Substitutions in a minibinder against aspartate kinase

The target is aspartate kinase, possibly a single domain of it: MKDYHKIKISGTIESRGLVLISVLGVTDRPGIAGEILSYMGENNINIEYITESGNIDNSADITFCISRDDLDRAEKLIREIAEKVKAKDIKIYPGAAIIGVYGPHFREKPAIAGRLCRALGREGINILSISTSISTVSCVIDDENFARAQRAIKKVFLLPE

The starting minibinder has this sequence: SNDMSIEEQMEYLFRILRSLQRQLNRAENSKDKDPRIRREIRSLRQQIQIALFQLAELDEMEQ

In silico complex, binder last:
Amino acid sequence: MKDYHKIKISGTIESRGLVLISVLGVTDRPGIAGEILSYMGENNINIEYITESGNIDNSADITFCISRDDLDRAEKLIREIAEKVKAKDIKIYPGAAIIGVYGPHFREKPAIAGRLCRALGREGINILSISTSISTVSCVIDDENFARAQRAIKKVFLLPE
Amino acid sequence: SNDMSIEEQMEYLFRILRSLQRQLNRAENSKDKDPRIRREIRSLRQQIQIALFQLAELDEMEQ
């Protein structure tokens, strides 16, 4: 048993009723994720989560979450963006949720992401996407697994009060 | 921001984030499809994103 003490965090990030959208194989260039953010924002669609990953062939995949309630309205916009950036494919995962943690000094504790991923993995919860920042770690999961994920986090992380 | 340390500002943001998250959880657990609840959820999500952005800026300033 490596560590049975809970790690202190300042709170959780929890959002449900989302869809995860992947714009695959775009020509990678500086600012491509920003172009997507700006276009969606100009059309009043909030992006709850976004990440970019580079591929070996110098293409990139842009993955983001929006509310399921926005999907019908966003569908045309997503196709327009995909054509503009010459994406090879679009994938939609219709039942997604975000679960994450935040707190101070996470940059000094790279193990936080590992702890979160391991906690979810022990429950058999697949992670569809993960993103980290200076103070946050966020995972996208199937919405059906949200309650189990929430309980898994409480086993590993100590929440305030 | 006047006279508050970066640490104090971060603790204030943590309290705001926890309050916003509790409100969001309550609204998302509602089975009511009332448009007012949907607007509330949208607003809460935006406020959380703004607070998380502010938190990241404060974290960066501690460097």
């Amino acid at each position: 048993m490596k560590d049975y003490h809970k790690i202190k965090i300042s709170g959780t990030i929890e959002s449900r009723g989302l869809v995860l959208i992947s714009v695959l194989g775009v020509t990678d260039r500086p600012g491509i994720a920003g172009e997507i953010l700006s276009y969606m924002g100009e059309n009043n669609i909030n992006i709850e989560y976004i990440t970019e990953s580079g591929n070996i062939d110098n293409s990139a995949d842009i993955t983001f979450c929006i509310s399921r309630d926005d999907l019908d309205r966003a569908e045309k916009l997503i196709r327009e963006i995909a054509e503009k950036v010459k994406a090879k494919d679009i994938k939609i995962y219709p039942g997604a949720a975000i679960i994450g943690v935040y707190g101070p000094h996470f940059r000094e504790k790279p193990a936080i992401a590992g702890r979160l991923c391991r906690a979810l993995g022990r429950e058999g919860i697949n992670i569809l996407s993960i993103s980290t920042s200076i103070s946050t770690v966020s995972c996208v999961i199937d919405d059906e697994n949200f309650a189990r994920a929430q309980r898994a986090i409480k086993k590993v992380f100590l929440l305030p009060e | 921001s006047n006279d508050m340390s970066i640490e104090e500002q971060m603790e204030y943001l943590f309290r705001i984030l926890r309050s916003l998250q509790r409100q969001l959880n309550r609204a998302e657990n509602s089975k009511d499809k009332d448009p007012r609840i949907r607007r509330e959820i949208r607003s809460l999500r935006q406020q959380i994103q703004i607070a998380l952005f502010q938190l990241a800026e404060l974290d960066e300033m501690e460097q």

All structures and binding effects described here are computed, so however reasonable they seem, they are predictions and not measurements.

The first step is Q21A, and the modelled interface deteriorates sharply. Gln21, in the binder's first helix, rests against target Ile13 and Glu14 and hydrogen bonds to the backbone of Glu14. With alanine in its place, the binder has no reliable predicted position on the target. A methyl group can neither reach as far nor form that bond, which suggests that the glutamine anchors the helix to this target strand. The starting sequence remains the working design.

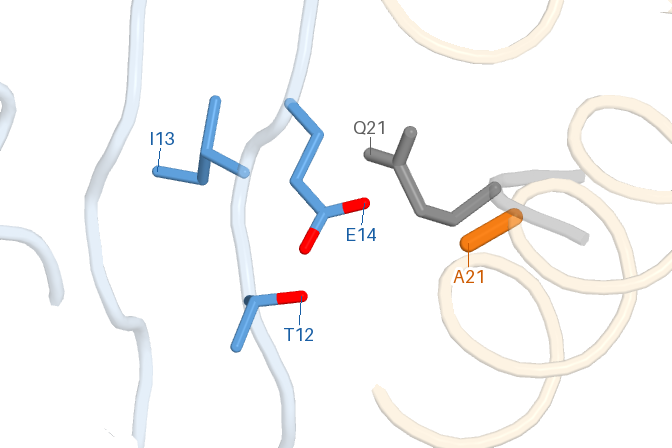
Q21A beside target Thr12, Ile13 and Glu14, with the old side chain in gray, the new one in orange and target residues in blue. Throughout, dashed lines are the polar contacts of just the one model drawn; the text counts only contacts that most of the models share.

The second step combines F14Y, L17I, E28T and E60S, and the variant underperforms badly in silico. In the working design, binder Phe14 lies against target Ser10, Tyr102, Gly103 and Pro104, and binder Leu17 also meets Tyr102. Binder Glu28 hydrogen bonds to the backbone of target Arg16, while binder Glu60 only grazes target Ile134. No dependable complex emerges for the variant. Isoleucine and threonine branch close to the backbone and may suit the first helix less well, but no single substitution can be blamed, and all are dropped.

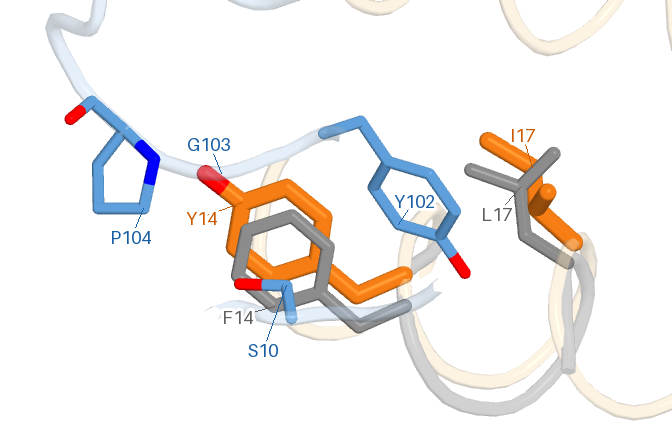
F14Y and L17I with target Ser10, Tyr102, Gly103 and Pro104.

With N29D, the third step, the modelled interface improves. Asn29 in the binder's first helix has no lasting contact with the target, whereas aspartate forms a salt bridge with Arg16 in a target loop. Binder Asn25 also gains a hydrogen bond from its backbone to that arginine. Asparagine and aspartate are nearly the same size, so the negative charge is the likely source of the gain. N29D enters the working design.

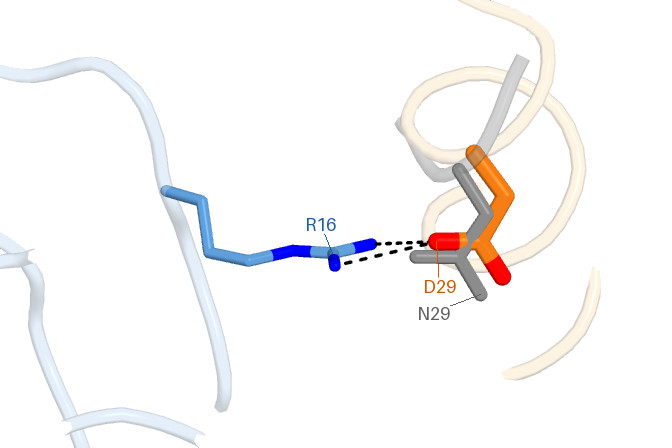
N29D with target Arg16.

Step four, F14P, leaves the modelled interface about level with that of the working design. Proline keeps the contact with target Ser10 and gives up the ring's packing against target Tyr102, Gly103 and Pro104, although its backbone hydrogen bonds to Tyr102. Elsewhere, binder Gln49 gains a hydrogen bond to target Glu48, while binder Arg45 loses its salt bridge to that residue and binder Met10 leaves target Pro104. Gains and losses may cancel, and the aromatic ring appears dispensable. The substitution is not adopted at this step.

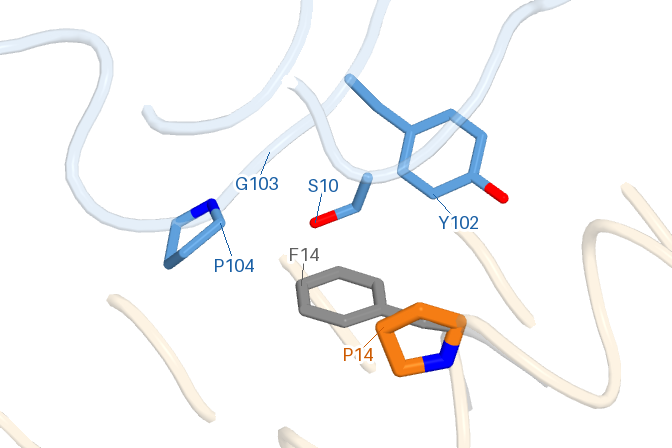
F14P with target Ser10, Tyr102, Gly103 and Pro104.

Step five brings M10I, F14A, N25T and E62A, and the variant performs much like the working design in silico. Binder Ile10 takes over methionine's contact with target Pro104, but binder Ala14 only brushes target Ser10 and Tyr102. Binder Thr25 lacks asparagine's hydrogen bonds to target Glu14 and Arg16, and binder Ala62 no longer reaches target His105. New packing of binder Glu28 on target Ser15 and binder Arg38 on target Asp69 may compensate, or the lost contacts may matter little. The working design is unchanged.

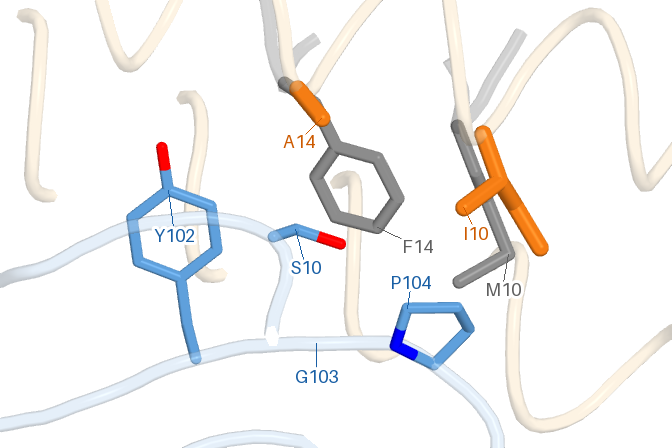
F14A and M10I with target Ser10, Tyr102, Gly103 and Pro104.

The sixth step, L55E, makes the modelled interface deteriorate severely. Leu55 in the binder's second helix nestles against target Tyr102 and Ser135, and with glutamate there the binder cannot be placed with confidence. A likely reason is that a charged group would have to shed water to occupy this spot, and neither target residue offers an opposite charge in return. Leucine stays.

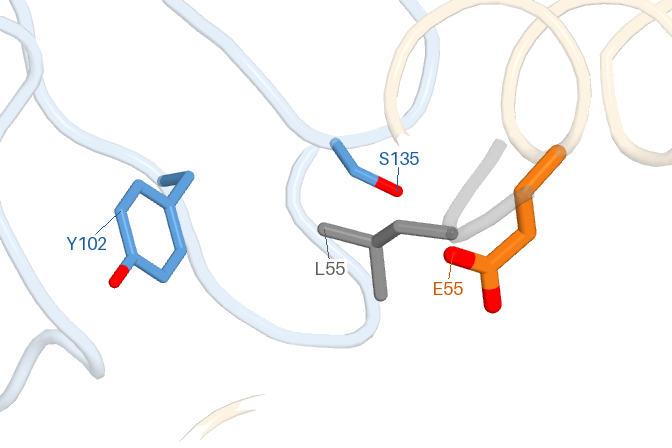
L55E, overlaid on the earlier design's pose, with target Tyr102 and Ser135.

Step seven joins M10I, F14P and A56D, and the result outperforms the working design in silico. Ala56 in the binder's second helix hardly reaches target Ile134 and Ser135, but aspartate hydrogen bonds to target Ser133 and Ser135, including the latter's backbone. A carboxylate is a good acceptor for the hydroxyl and amide groups of such a loop. Binder Ile10 stays on target Pro104, binder Pro14 retains only target Ser10, and binder Gln49 gains a hydrogen bond to target Glu48. Since M10I and F14P have each appeared in a neutral variant, A56D is a plausible contributor, though it is not tested alone. All three are carried forward.

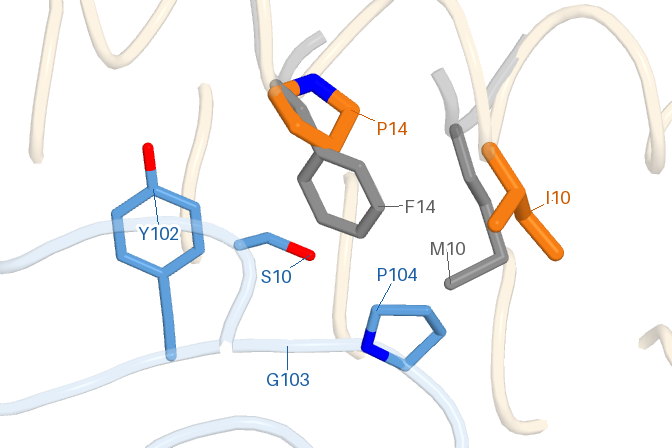
F14P and M10I with target Ser10, Tyr102, Gly103 and Pro104.

In step eight, P14L, Q49N, D59T and E62A arrive together, and the modelled interface improves. Binder Leu14 reaches target Tyr102 and Pro104 as well as Ser10, and leucine generally suits a helix better than proline does. Binder Thr59 keeps aspartate's packing against target Pro104 and Ile134 and its hydrogen bond to target Ser135, but loses the links to target His105 and Arg107, including a salt bridge. The shorter binder Asn49 gives up hydrogen bonds to target Ile47 and Glu48, and binder Ala62 gives up the bond to target His105. Better nonpolar packing may outweigh these polar losses, but the credit belongs to the set, which joins the working design.

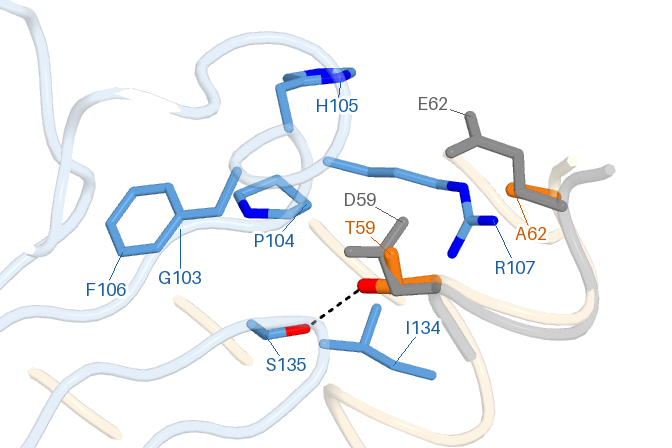
D59T and E62A with target Gly103, Pro104, His105, Phe106, Arg107, Ile134 and Ser135.

The ninth step, L14F with R45K, L52V and L55Y, underperforms by a wide margin in silico. Binder Phe14 and Lys45 preserve the contacts of the residues they replace, and the lysine adds a salt bridge to target Glu48. Binder Val52, however, loses leucine's packing against target Ile13 and Tyr102. Binder Tyr55 also leaves target Tyr102, hydrogen bonding instead to the backbone of target Gly103, and binder Ile10 comes off target Pro104. Disturbed packing around the target tyrosine is a reasonable explanation, though the effects cannot be separated. None of these substitutions is kept.

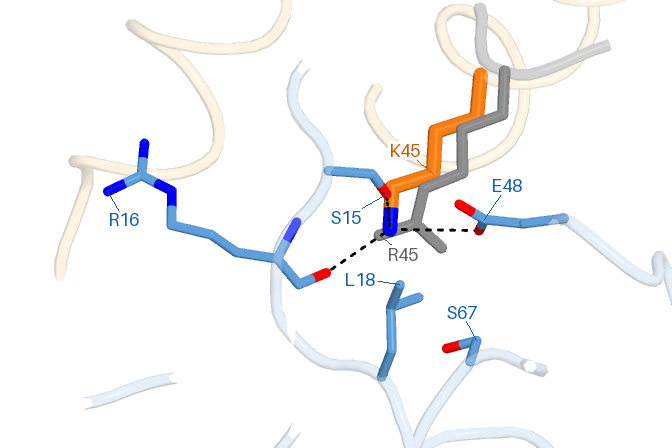
R45K with target Ser15, Arg16, Leu18, Glu48 and Ser67.

Step ten is L55K, and the modelled interface deteriorates greatly. Lysine makes no persistent contact where leucine meets target Tyr102 and Ser135. The whole binder shifts, and its Ile10, Asn25 and Glu28 lose contacts with target Pro104, Arg16 and Ser15, respectively. Both charges have now fared poorly at binder position 55, which points to a need for nonpolar packing there. The working design keeps leucine.

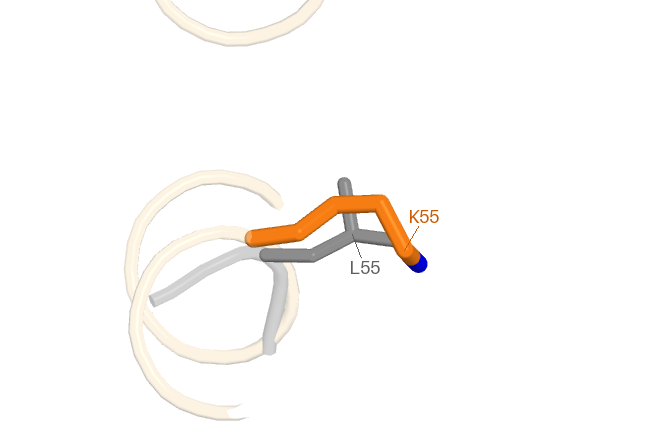
L55K, with the old binder overlaid on the new pose and no target residue near enough to draw.

E7P, the eleventh step, makes no appreciable difference in silico. Position 7 lies early in the binder's first helix, and neither glutamate nor proline engages the target steadily. Proline is often tolerated near the start of a helix, which may be why it costs so little here. It is not carried forward.

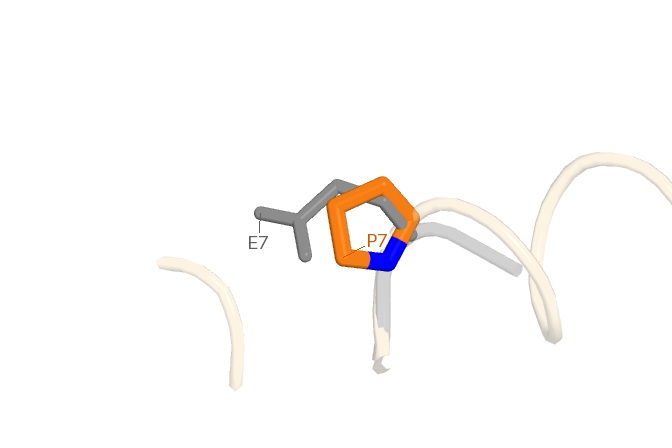
E7P, with no target residue near enough to draw.

Step twelve makes R18Y, Q21I, L52V and E60Q, and a large deterioration of the modelled interface follows. In the working design, binder Arg18 and Gln21 hydrogen bond to the target backbone at Ser10 and Glu14, respectively. Binder Leu52 lies against target Ile13 and Tyr102, and binder Glu60 against target Ile134. The variant has no trustworthy pose, so its contacts are unknown. Isoleucine cannot supply glutamine's side-chain hydrogen bond, echoing Q21A, but the other substitutions may share the blame. The set is discarded.

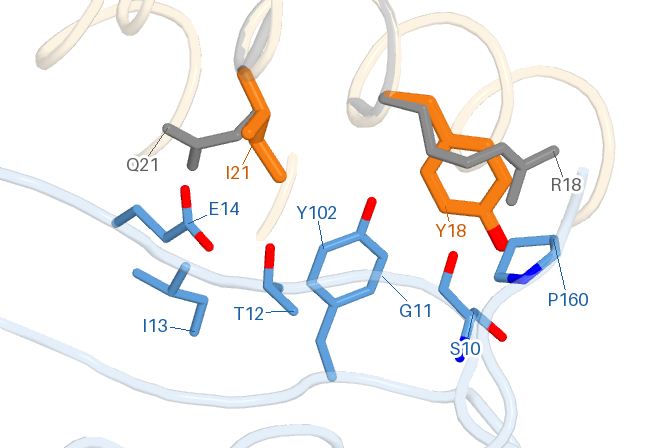
Q21I and R18Y, overlaid on the earlier design's pose, with target Ser10 through Glu14, Tyr102 and Pro160.

Q21K, R45W, L55N and Q63Y make up step thirteen, which heavily underperforms the working design in silico. No convincing placement of the binder is found. Binder Gln63, in a loop, merely skims target Arg107, but binder Arg45 hydrogen bonds to target Ser15 and the backbone of target Arg16, an arrangement that bulky tryptophan is unlikely to reproduce. Binder Gln21 and Leu55 have each been sensitive to replacement alone, so several causes are possible. The working design stands.

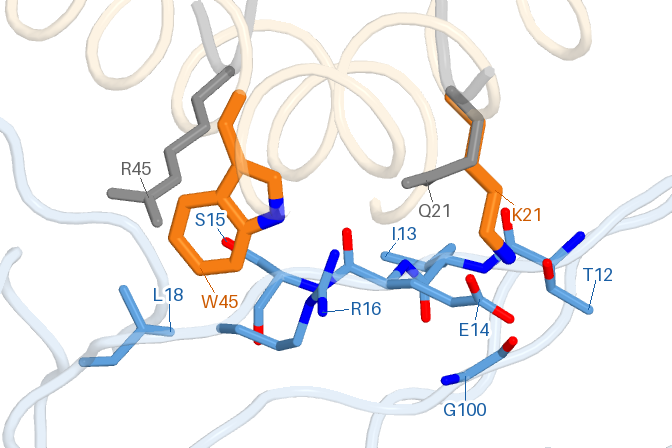
R45W and Q21K, overlaid on the earlier design's pose, with target Thr12 through Arg16, Leu18 and Gly100.

After S19E, step fourteen, the modelled interface holds roughly steady. Although position 19 adjoins the binder's target-facing Arg18, neither serine nor glutamate makes a sustained contact. Successive side chains in a helix point in different directions, so the new charge probably stays clear of the target. Serine is retained.

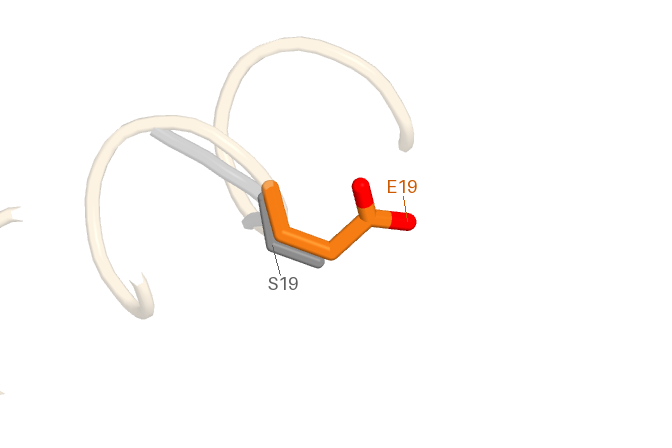
S19E, with no target residue close enough to show.

Step fifteen introduces I10V, L24K, L52I and Q63N, and the variant underperforms markedly in silico. Binder Val10 still meets target Pro104, and binder Asn63 remains at the fringe of target Arg107. Where binder Leu24 only grazes target Glu14, lysine hydrogen bonds to its backbone and to target Ser15. However, binder Asn25 and Glu28 lose a hydrogen bond and a salt bridge, respectively, to target Arg16, and binder Ile52 keeps target Ile13 but loses target Tyr102. The lysine may disturb the network around the arginine, and isoleucine may fit less well than leucine despite being equally large. The substitutions are set aside.

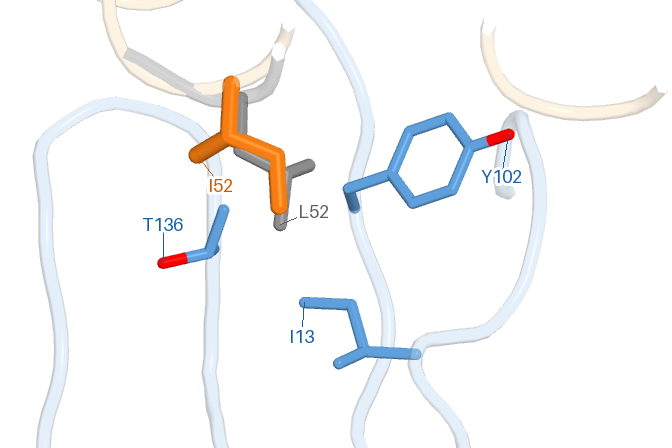
L52I with target Ile13, Tyr102 and Thr136.

With Q21E, L24Y, E28H and D29Q in step sixteen, the modelled interface deteriorates steeply. Binder Glu21 contacts target Tyr102 instead of the backbone of target Glu14, perhaps repelled by that residue's like charge. Binder His28 still touches target Arg16, but neither it nor binder Gln29 keeps a salt bridge there. Binder Tyr24 gains a hydrogen bond to the arginine's backbone, while binder Arg18 and Asn25 lose their hydrogen bonds to the target. Losing both the strand contacts and the charge pairing probably explains the result, and the variant is not adopted.

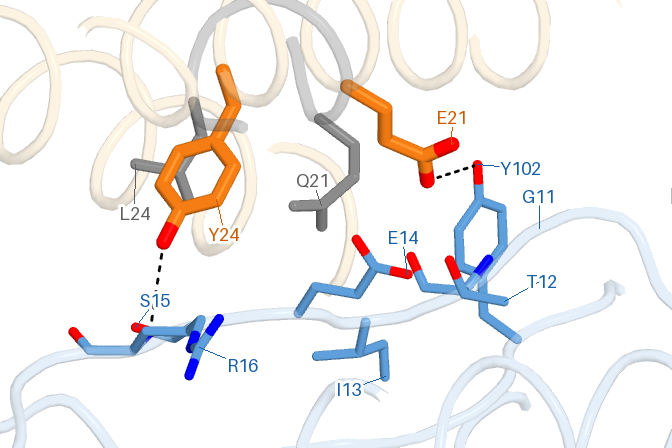
Q21E and L24Y with target Gly11 through Arg16 and Tyr102.

The best design overall is the one from step eight, which far outperforms the starting sequence in silico. It carries M10I, F14L, N29D, Q49N, A56D, D59T and E62A, and its interface is predicted with confidence.

Its sequence is: SNDMSIEEQIEYLLRILRSLQRQLNRAEDSKDKDPRIRREIRSLRQQINIALFQLDELTEMAQ

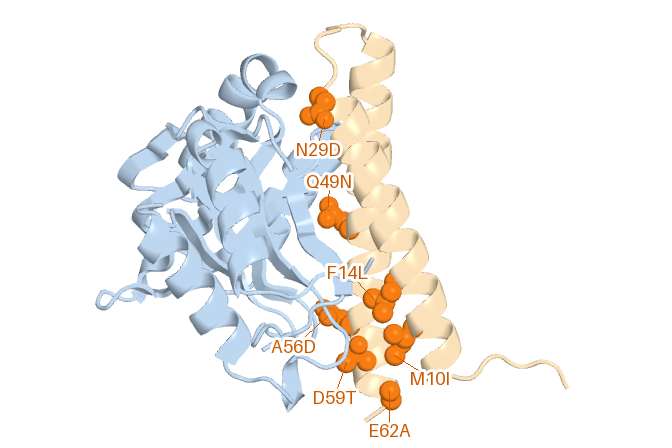
The whole final complex, with the target in pale blue, the binder in pale orange and the side chains that differ from the start as orange spheres.

For this target, the predictions favor a nonpolar patch flanked by well-matched polar groups. Binder Leu14, Leu17, Leu52 and Leu55 gather around target Tyr102, with binder Ile10 on target Pro104. Leucine is favored at binder position 55 and probably at 52, although the latter changes only alongside other substitutions. Binder position 14 is more forgiving. On one flank, the favored binder residues are Gln21, which bonds to the backbone of target Glu14, and the acidic Glu28 and Asp29, which pair with target Arg16, while binder Arg18 and Arg45 also bond to the target backbone. On the other, the short polar side chains of binder Asp56 and Thr59 suit the target loop from Ser133 to Ser135.

The predictions argue against either charge at binder position 55 and against trimming binder Gln21 to alanine. Less directly, they discourage valine or isoleucine at binder position 52 and removal of the acids facing target Arg16. A new hydrogen bond or salt bridge does not appear to make up for disturbing these features.